Edits to a minibinder against a Clan AA aspartic protease

The target is a Clan AA aspartic protease from Sphingobacteriaceae.

Target sequence: MEEFIIPLQLINLQGDGFHLLVEVFVYGQSFNLVLDTGASKTSLDKDTITLLLEGEDTIQHLPDQHAVGLGTTTMERYIAVLPEFKIGDLGITAYEVPVFDLSTIKYAYEQLNLPSVIGVLGGDILVEYQAVIDYKSLIMRLCK

Starting binder: GLYLYGEAKMELVITFGKDKDGKPKIKILLQIYARREEDGELDSFDFSISFYTKKTPEEIKKETIEFYKKRFPNFKESDIKFEYEN

The predicted pose of the binder on its target:
């Protein structure tokens, strides 16, 4: 098994807690995700992913699949298949990931003048790669 | 590619409160979840953040409602739950 040591950025929420940011690479470009052990799956922002899909058809419908929305507020659910998704030197090819309008998260970060983020890193990555989060050293260990 | 794959429910709660010293703060809770019709699998995540603000609750409500009306054509003000804590 190969081990990957990923630096984490500690974000002060201005006197009310902390978040951890993880640098990732999508289409060769660097972005930040919020490390979110409360998220079942990694999720990325629609506006960001749409801009990264150079020259591709940005929206495709899967004719025999539907999601069931509950309540009065709904948003479109997307799935992206990314040719490559990197966390440090750990690479994932053909990475299938949920995509939503995550403007609420970006809005919250903007209100605090924090580094921009494009989503959350969740349990699909953390479980698959046996993540160990080290708050003392501010690193995350992933194993592939 | 990017595939449109149904709909998800968004639940947004914005809570106006104060810390133990009386300093105004906001909590934002966002839940996104969807259940696939064919197998009932749930895609979900929760996001929560709290922070201090100098803006009044009235200012935050106005800005938030205007922000979502631009992004969601069928958005209604009742789609955001605004709560007040002591």

All structures and effects described here come from computation, not from experiment.

The first mutant, Glu7Lys + Ser44Gly, is predicted to bind about as tightly as the starting binder. Glu7 rests against target Thr74, whereas lysine only grazes that region, and position 44 loses its backbone hydrogen bond to target Ser40. Neither original contact appears essential, and the starting design stays.

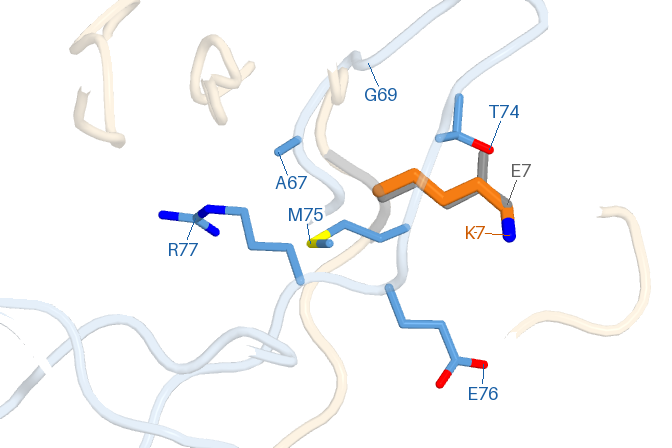
Glu7Lys near target Thr74, Met75 and Arg77, with the old side chain gray, the new one orange and target residues blue. In every panel, a dashed line is a polar contact in that particular model; the text counts only contacts that most of the models share.

Lys55Tyr + Thr64Leu leaves predicted affinity about the same and is not kept. Leu64 gains contact with target Tyr107, as does binder Glu63, while Tyr55 finds no steady partner. Added contact alone is evidently no guarantee of improvement.

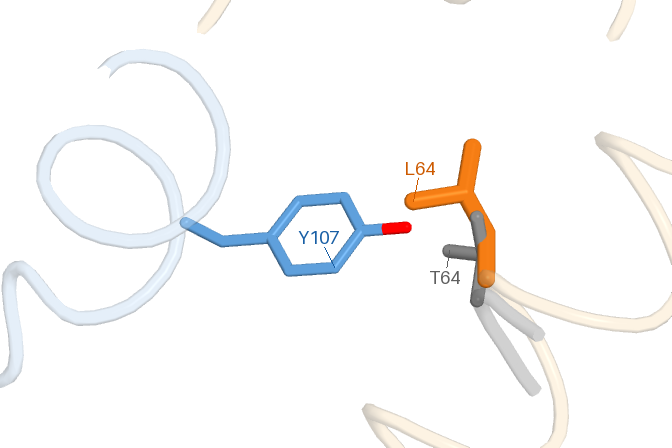
Thr64Leu beside target Tyr107.

Leu4Asn + Ile32Val + Asp43Glu + Ile49Leu is predicted to bind more weakly and is dropped. Position 43 loses its salt bridges to target Lys41 and Arg77, and positions 4, 32 and 49 lose packing against target Tyr78, Met75 and His19, respectively. The binder also shifts on the target, and no single edit can be blamed.

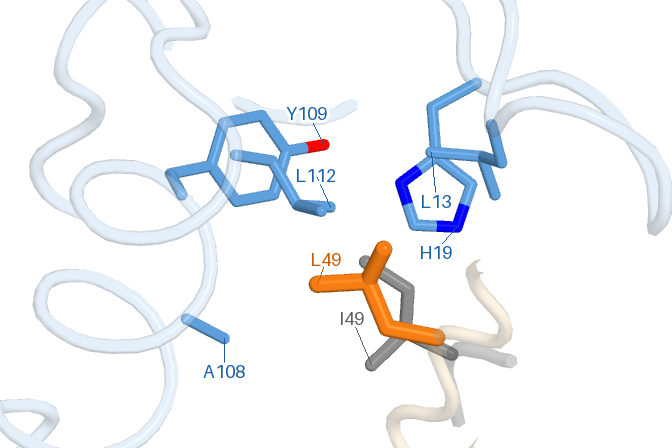
Ile49Leu among target Leu13, His19, Tyr109 and Leu112.

Glu7Lys + Ser44Gly + Phe67Leu + Tyr68Gln is predicted to bind more tightly and becomes the best design so far. In the binder's helix, Leu67 keeps the contacts of phenylalanine with target Ser103 and Tyr107. Tyr68 hydrogen-bonds only to target Thr104, whereas the flexible glutamine reaches both Ser103 and Thr104. The first two edits made no difference as a pair, which suggests that the helix edits contribute.

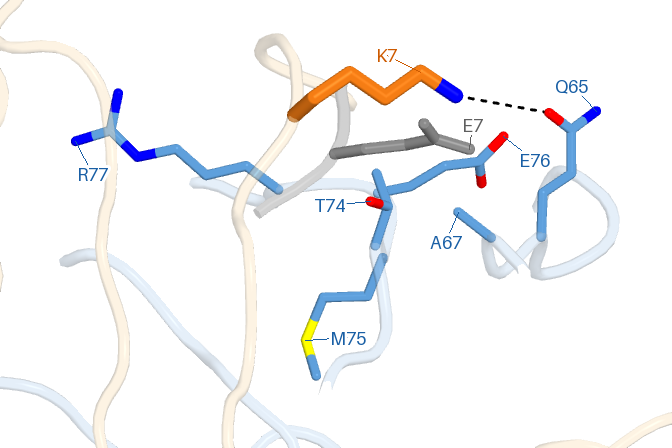
Glu7Lys alongside target Thr74, Met75, Glu76 and Arg77.

On this new background, Ser50Thr + Lys81Glu is predicted to be harmless, but offers no gain and is not retained. Threonine preserves the hydroxyl group and the hydrogen bond to target Asp16, and Lys81 has only a glancing contact with target Gly71 to lose.

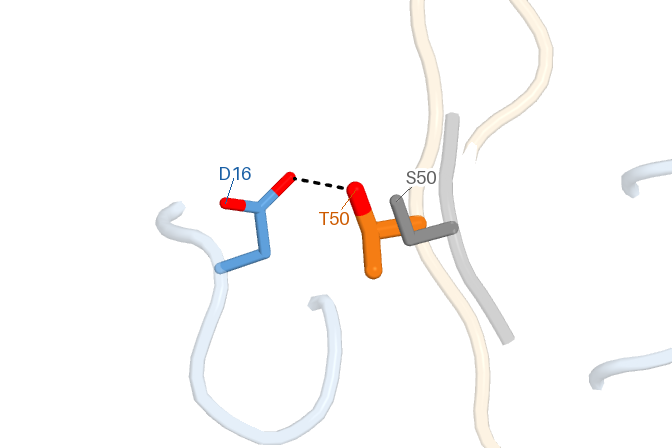
Ser50Thr next to target Asp16.

The reversion Leu67Phe has little effect on predicted affinity, so Leu67 stays. Both side chains lie against target Ser103 and Tyr107. By elimination, Tyr68Gln is the likeliest source of the earlier gain, although it is never tested alone.

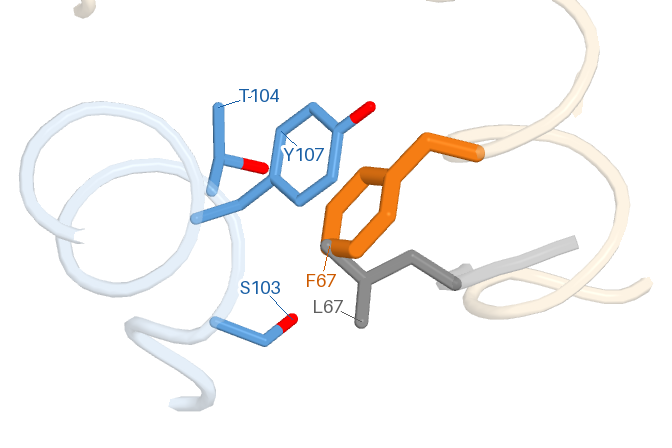
Leu67Phe with target Ser103, Thr104 and Tyr107.

Ala8Tyr is predicted to stabilize the complex and is carried forward. Position 8 lies in the binder's first strand, which pairs with a target strand, and both residues keep a backbone hydrogen bond to target Met75. Alanine packs only against target Phe100. Tyrosine also covers target Met75, Glu76 and Arg77 and hydrogen-bonds to the backbone of target Asp101. Its ring probably fills space that alanine leaves empty, with the hydroxyl anchoring the far end.

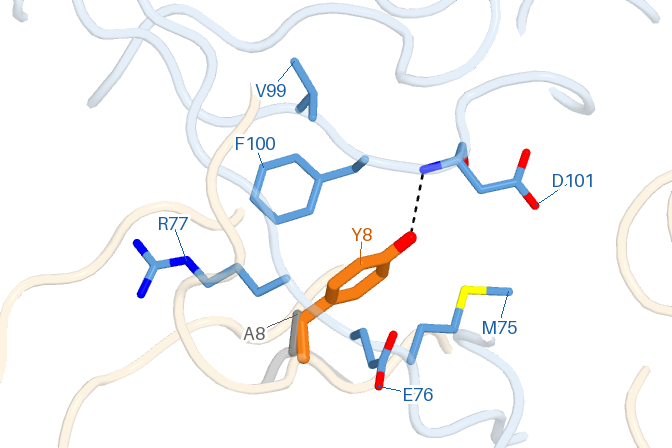
Ala8Tyr among target Met75, Arg77, Phe100 and Asp101.

With Gln31Val + Thr64Leu, predicted affinity is higher, and both edits enter the best design so far. The contacts do not explain this well: position 31 has no steady target contact, and position 64 now touches target Tyr107 with either side chain. Valine may favor the binder's second strand and leucine its helix, but their contributions are not separated, and Thr64Leu brought no gain when paired with Lys55Tyr.

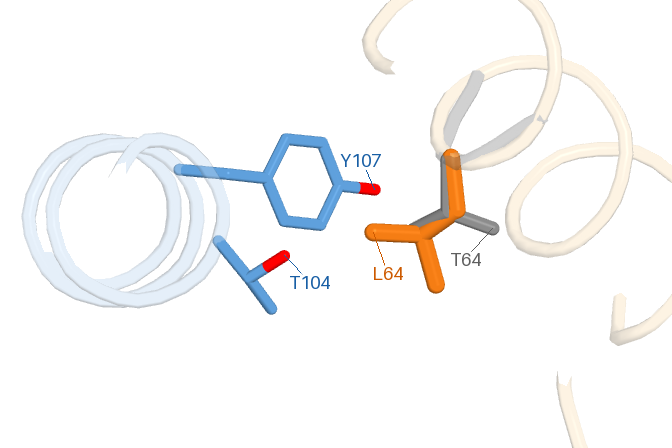
Thr64Leu near target Thr104 and Tyr107.

Lys7Asn + Met10Leu + Leu12Thr + Phe72Tyr is predicted to bind far more weakly and is discarded. Positions 7 and 10 keep their contacts, and Tyr72 trades target Gln65 for Asp101. Thr12 loses the backbone hydrogen bond to target Gly71 and most of the contact with target Thr104, while binder Ser78 also lets go of that glycine. The end of the strand pairing may loosen, though any of the four edits could contribute.

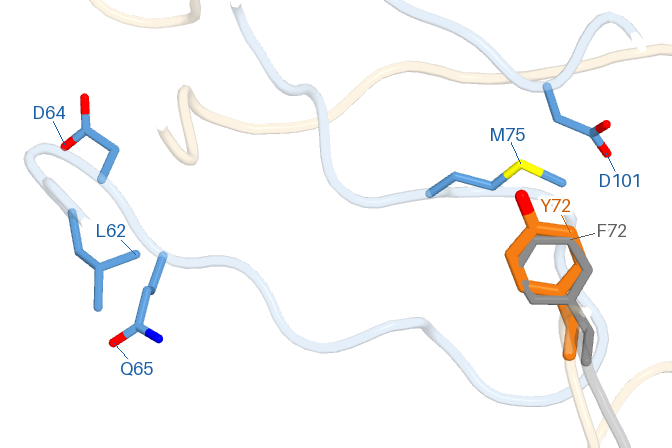
Phe72Tyr with target Gln65, Met75 and Asp101.

By the model, Gly6Ala + Leu64Tyr is much less likely to bind, and it is set aside. Ala6 retains the backbone hydrogen bond to target Arg77 but adds a methyl group against that residue. Tyr64 gains a hydrogen bond to target Thr104, while binder Arg35 and Ile28 lose contact with target Arg77 and Tyr107, respectively. Crowding at either edited site is plausible.

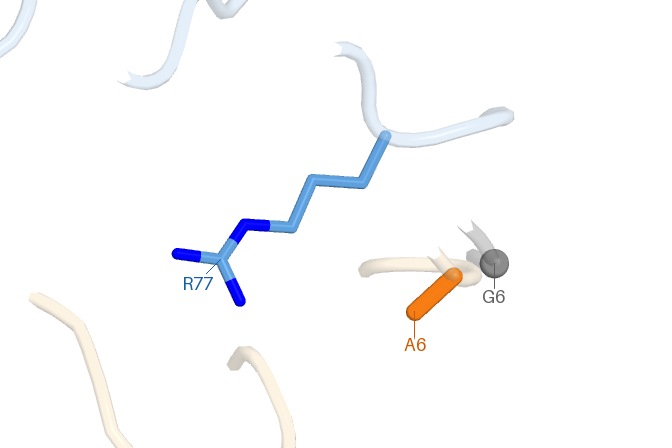
Gly6Ala beside target Arg77.

Leu12Tyr is predicted to be harmful, and leucine is retained. Tyrosine forms hydrogen bonds to target Asp101 and Thor104 but gives up the backbone bond to target Gly71. The new polar contacts apparently do not make up for the fit of leucine.

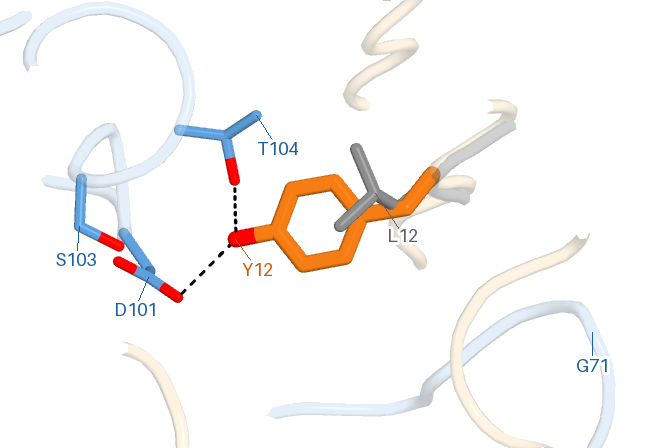
Leu12Tyr near target Gly71, Asp101 and Thor104.

Tyr3Val leaves predicted binding essentially unchanged and is not adopted. Contact with target Val81 disappears, but the backbone hydrogen bond to target Ile79 persists, suggesting that the main chain matters more here than the ring.

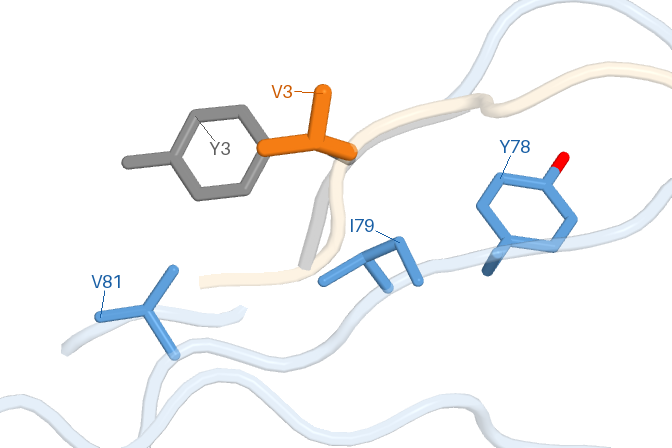
Tyr3Val alongside target Tyr78, Ile79 and Val81.

For Leu4Met + Phe47Arg, predicted affinity is far lower, and neither edit is kept. Met4 preserves the contacts with target Glu76 and Tyr78. Phe47, in the third strand, sits against target His19, Val34 and Ile105. Arginine gains a salt bridge to target Asp36 and a hydrogen bond to His19 but leaves Val34, and binder Phe45 loses target Ile105 and Val120. A charge disrupting this largely nonpolar patch is the likelier cause, although the edits are not tested separately.

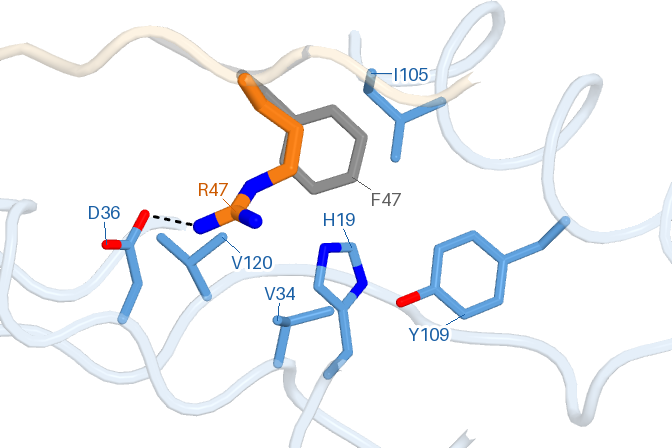
Phe47Arg among target His19, Val34, Asp36 and Ile105.

Gly6Glu + Phe75Ser is predicted to destabilize the complex greatly and is rejected. Glu6 keeps the backbone bond to target Arg77, but the binder shifts, and its first two residues lose contacts with target Tyr78, Ala80 and Val81. A side chain at position 6 may displace the strand. Alternatively, binder Phe75, which only brushes the target, may support the binder's own fold.

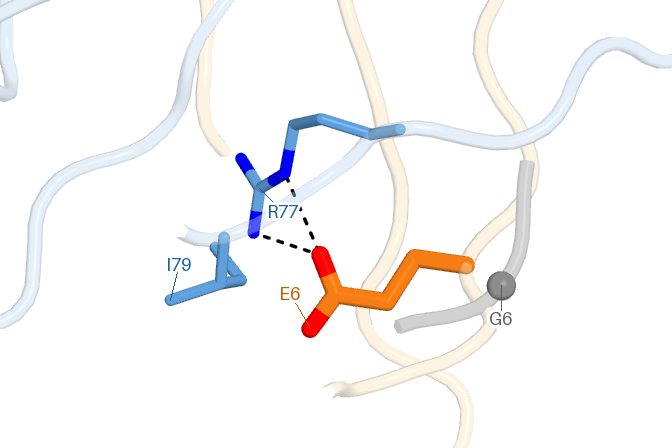
Gly6Glu near target Arg77 and Ile79.

The Gly6Ala + Phe51Met mutant is predicted to bind much more weakly and goes no further. Met51 keeps the contacts with target Gln111 and Leu112 and adds Ala108. Ala6 again presses on target Arg77, and binder Arg35 again loses its bond to that residue. All three mutants that replace Gly6 fare badly, which implicates this position, though each carries a second edit.

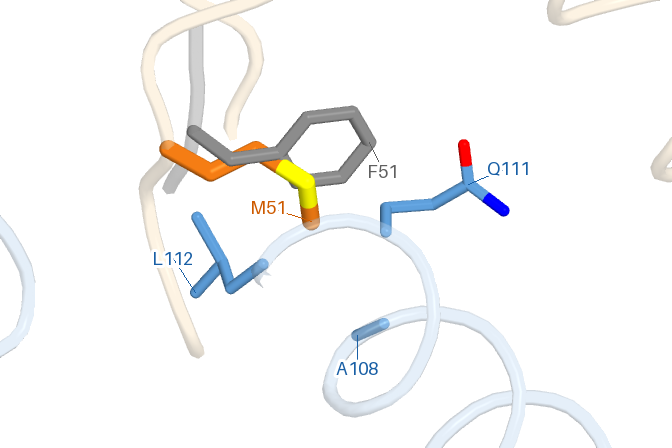
Phe51Met with target Ala108, Gln111 and Leu112.

Leu12Gln lowers predicted affinity and is not kept. Glutamine preserves the backbone bond to target Gly71 and replaces packing against target Thr104 with a hydrogen bond. Losing the backbone bond therefore cannot explain every result at position 12. Threonine, tyrosine and glutamine all introduce a polar group, so the site probably prefers a nonpolar side chain.

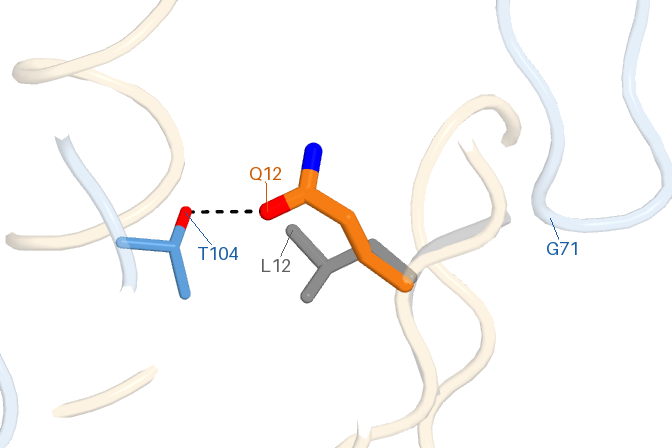
Leu12Gln beside target Gly71 and Thr104.

Lys81Ile is predicted to be neutral, leaving the best design so far in place. In the fourth strand, isoleucine settles against target Gly71, which lysine only skims, but this small contact seems to count for little.

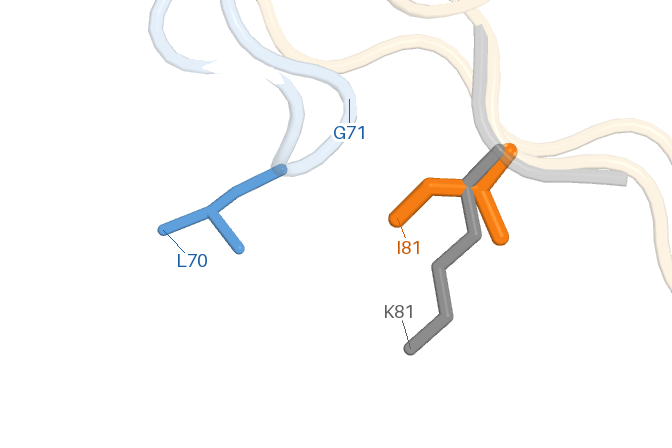
Lys81Ile next to target Leu70 and Gly71.

The best design overall carries Glu7Lys + Ala8Tyr + Gln31Val + Ser44Gly + Thr64Leu + Phe67Leu + Tyr68Gln. It is predicted to bind far more tightly than the starting binder, and its interface is modelled with confidence.

Final binder: GLYLYGKYKMELVITFGKDKDGKPKIKILLVIYARREEDGELDGFDFSISFYTKKTPEEIKKELIELQKKRFPNFKESDIKFEYEN

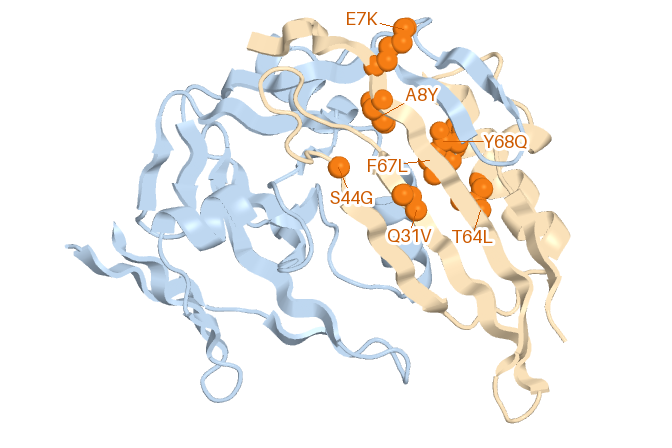
The whole final complex, with the target pale blue, the binder pale orange and side chains that differ from the start as orange spheres.

The predictions favor a binder whose first strand pairs, backbone to backbone, with the target between Gly71 and Val81. On that strand they favor tyrosine at position 8, reaching target Phe100 and Asp101, nonpolar leucine at 12 against target Thr104, and probably glycine at 6. The third strand presents hydrophobic Phe45, Phe47, Ile49 and Phe51 to the target surface that includes Val34, Ile105, Tyr109 and Leu112. In the helix, glutamine appears to suit position 68 beside target Ser103, while position 67 accepts leucine or phenylalanine. The best design also retains salt bridges from binder Asp43 to target Lys41 and Arg77, and from binder Arg71 to target Asp47 and Asp101, though their value is not isolated. Binder positions 3, 50 and 81 tolerate the edits tried. The predictions argue against polar residues at 12 and, less directly, against a side chain at 6 or a charge at 47, even where these add contacts.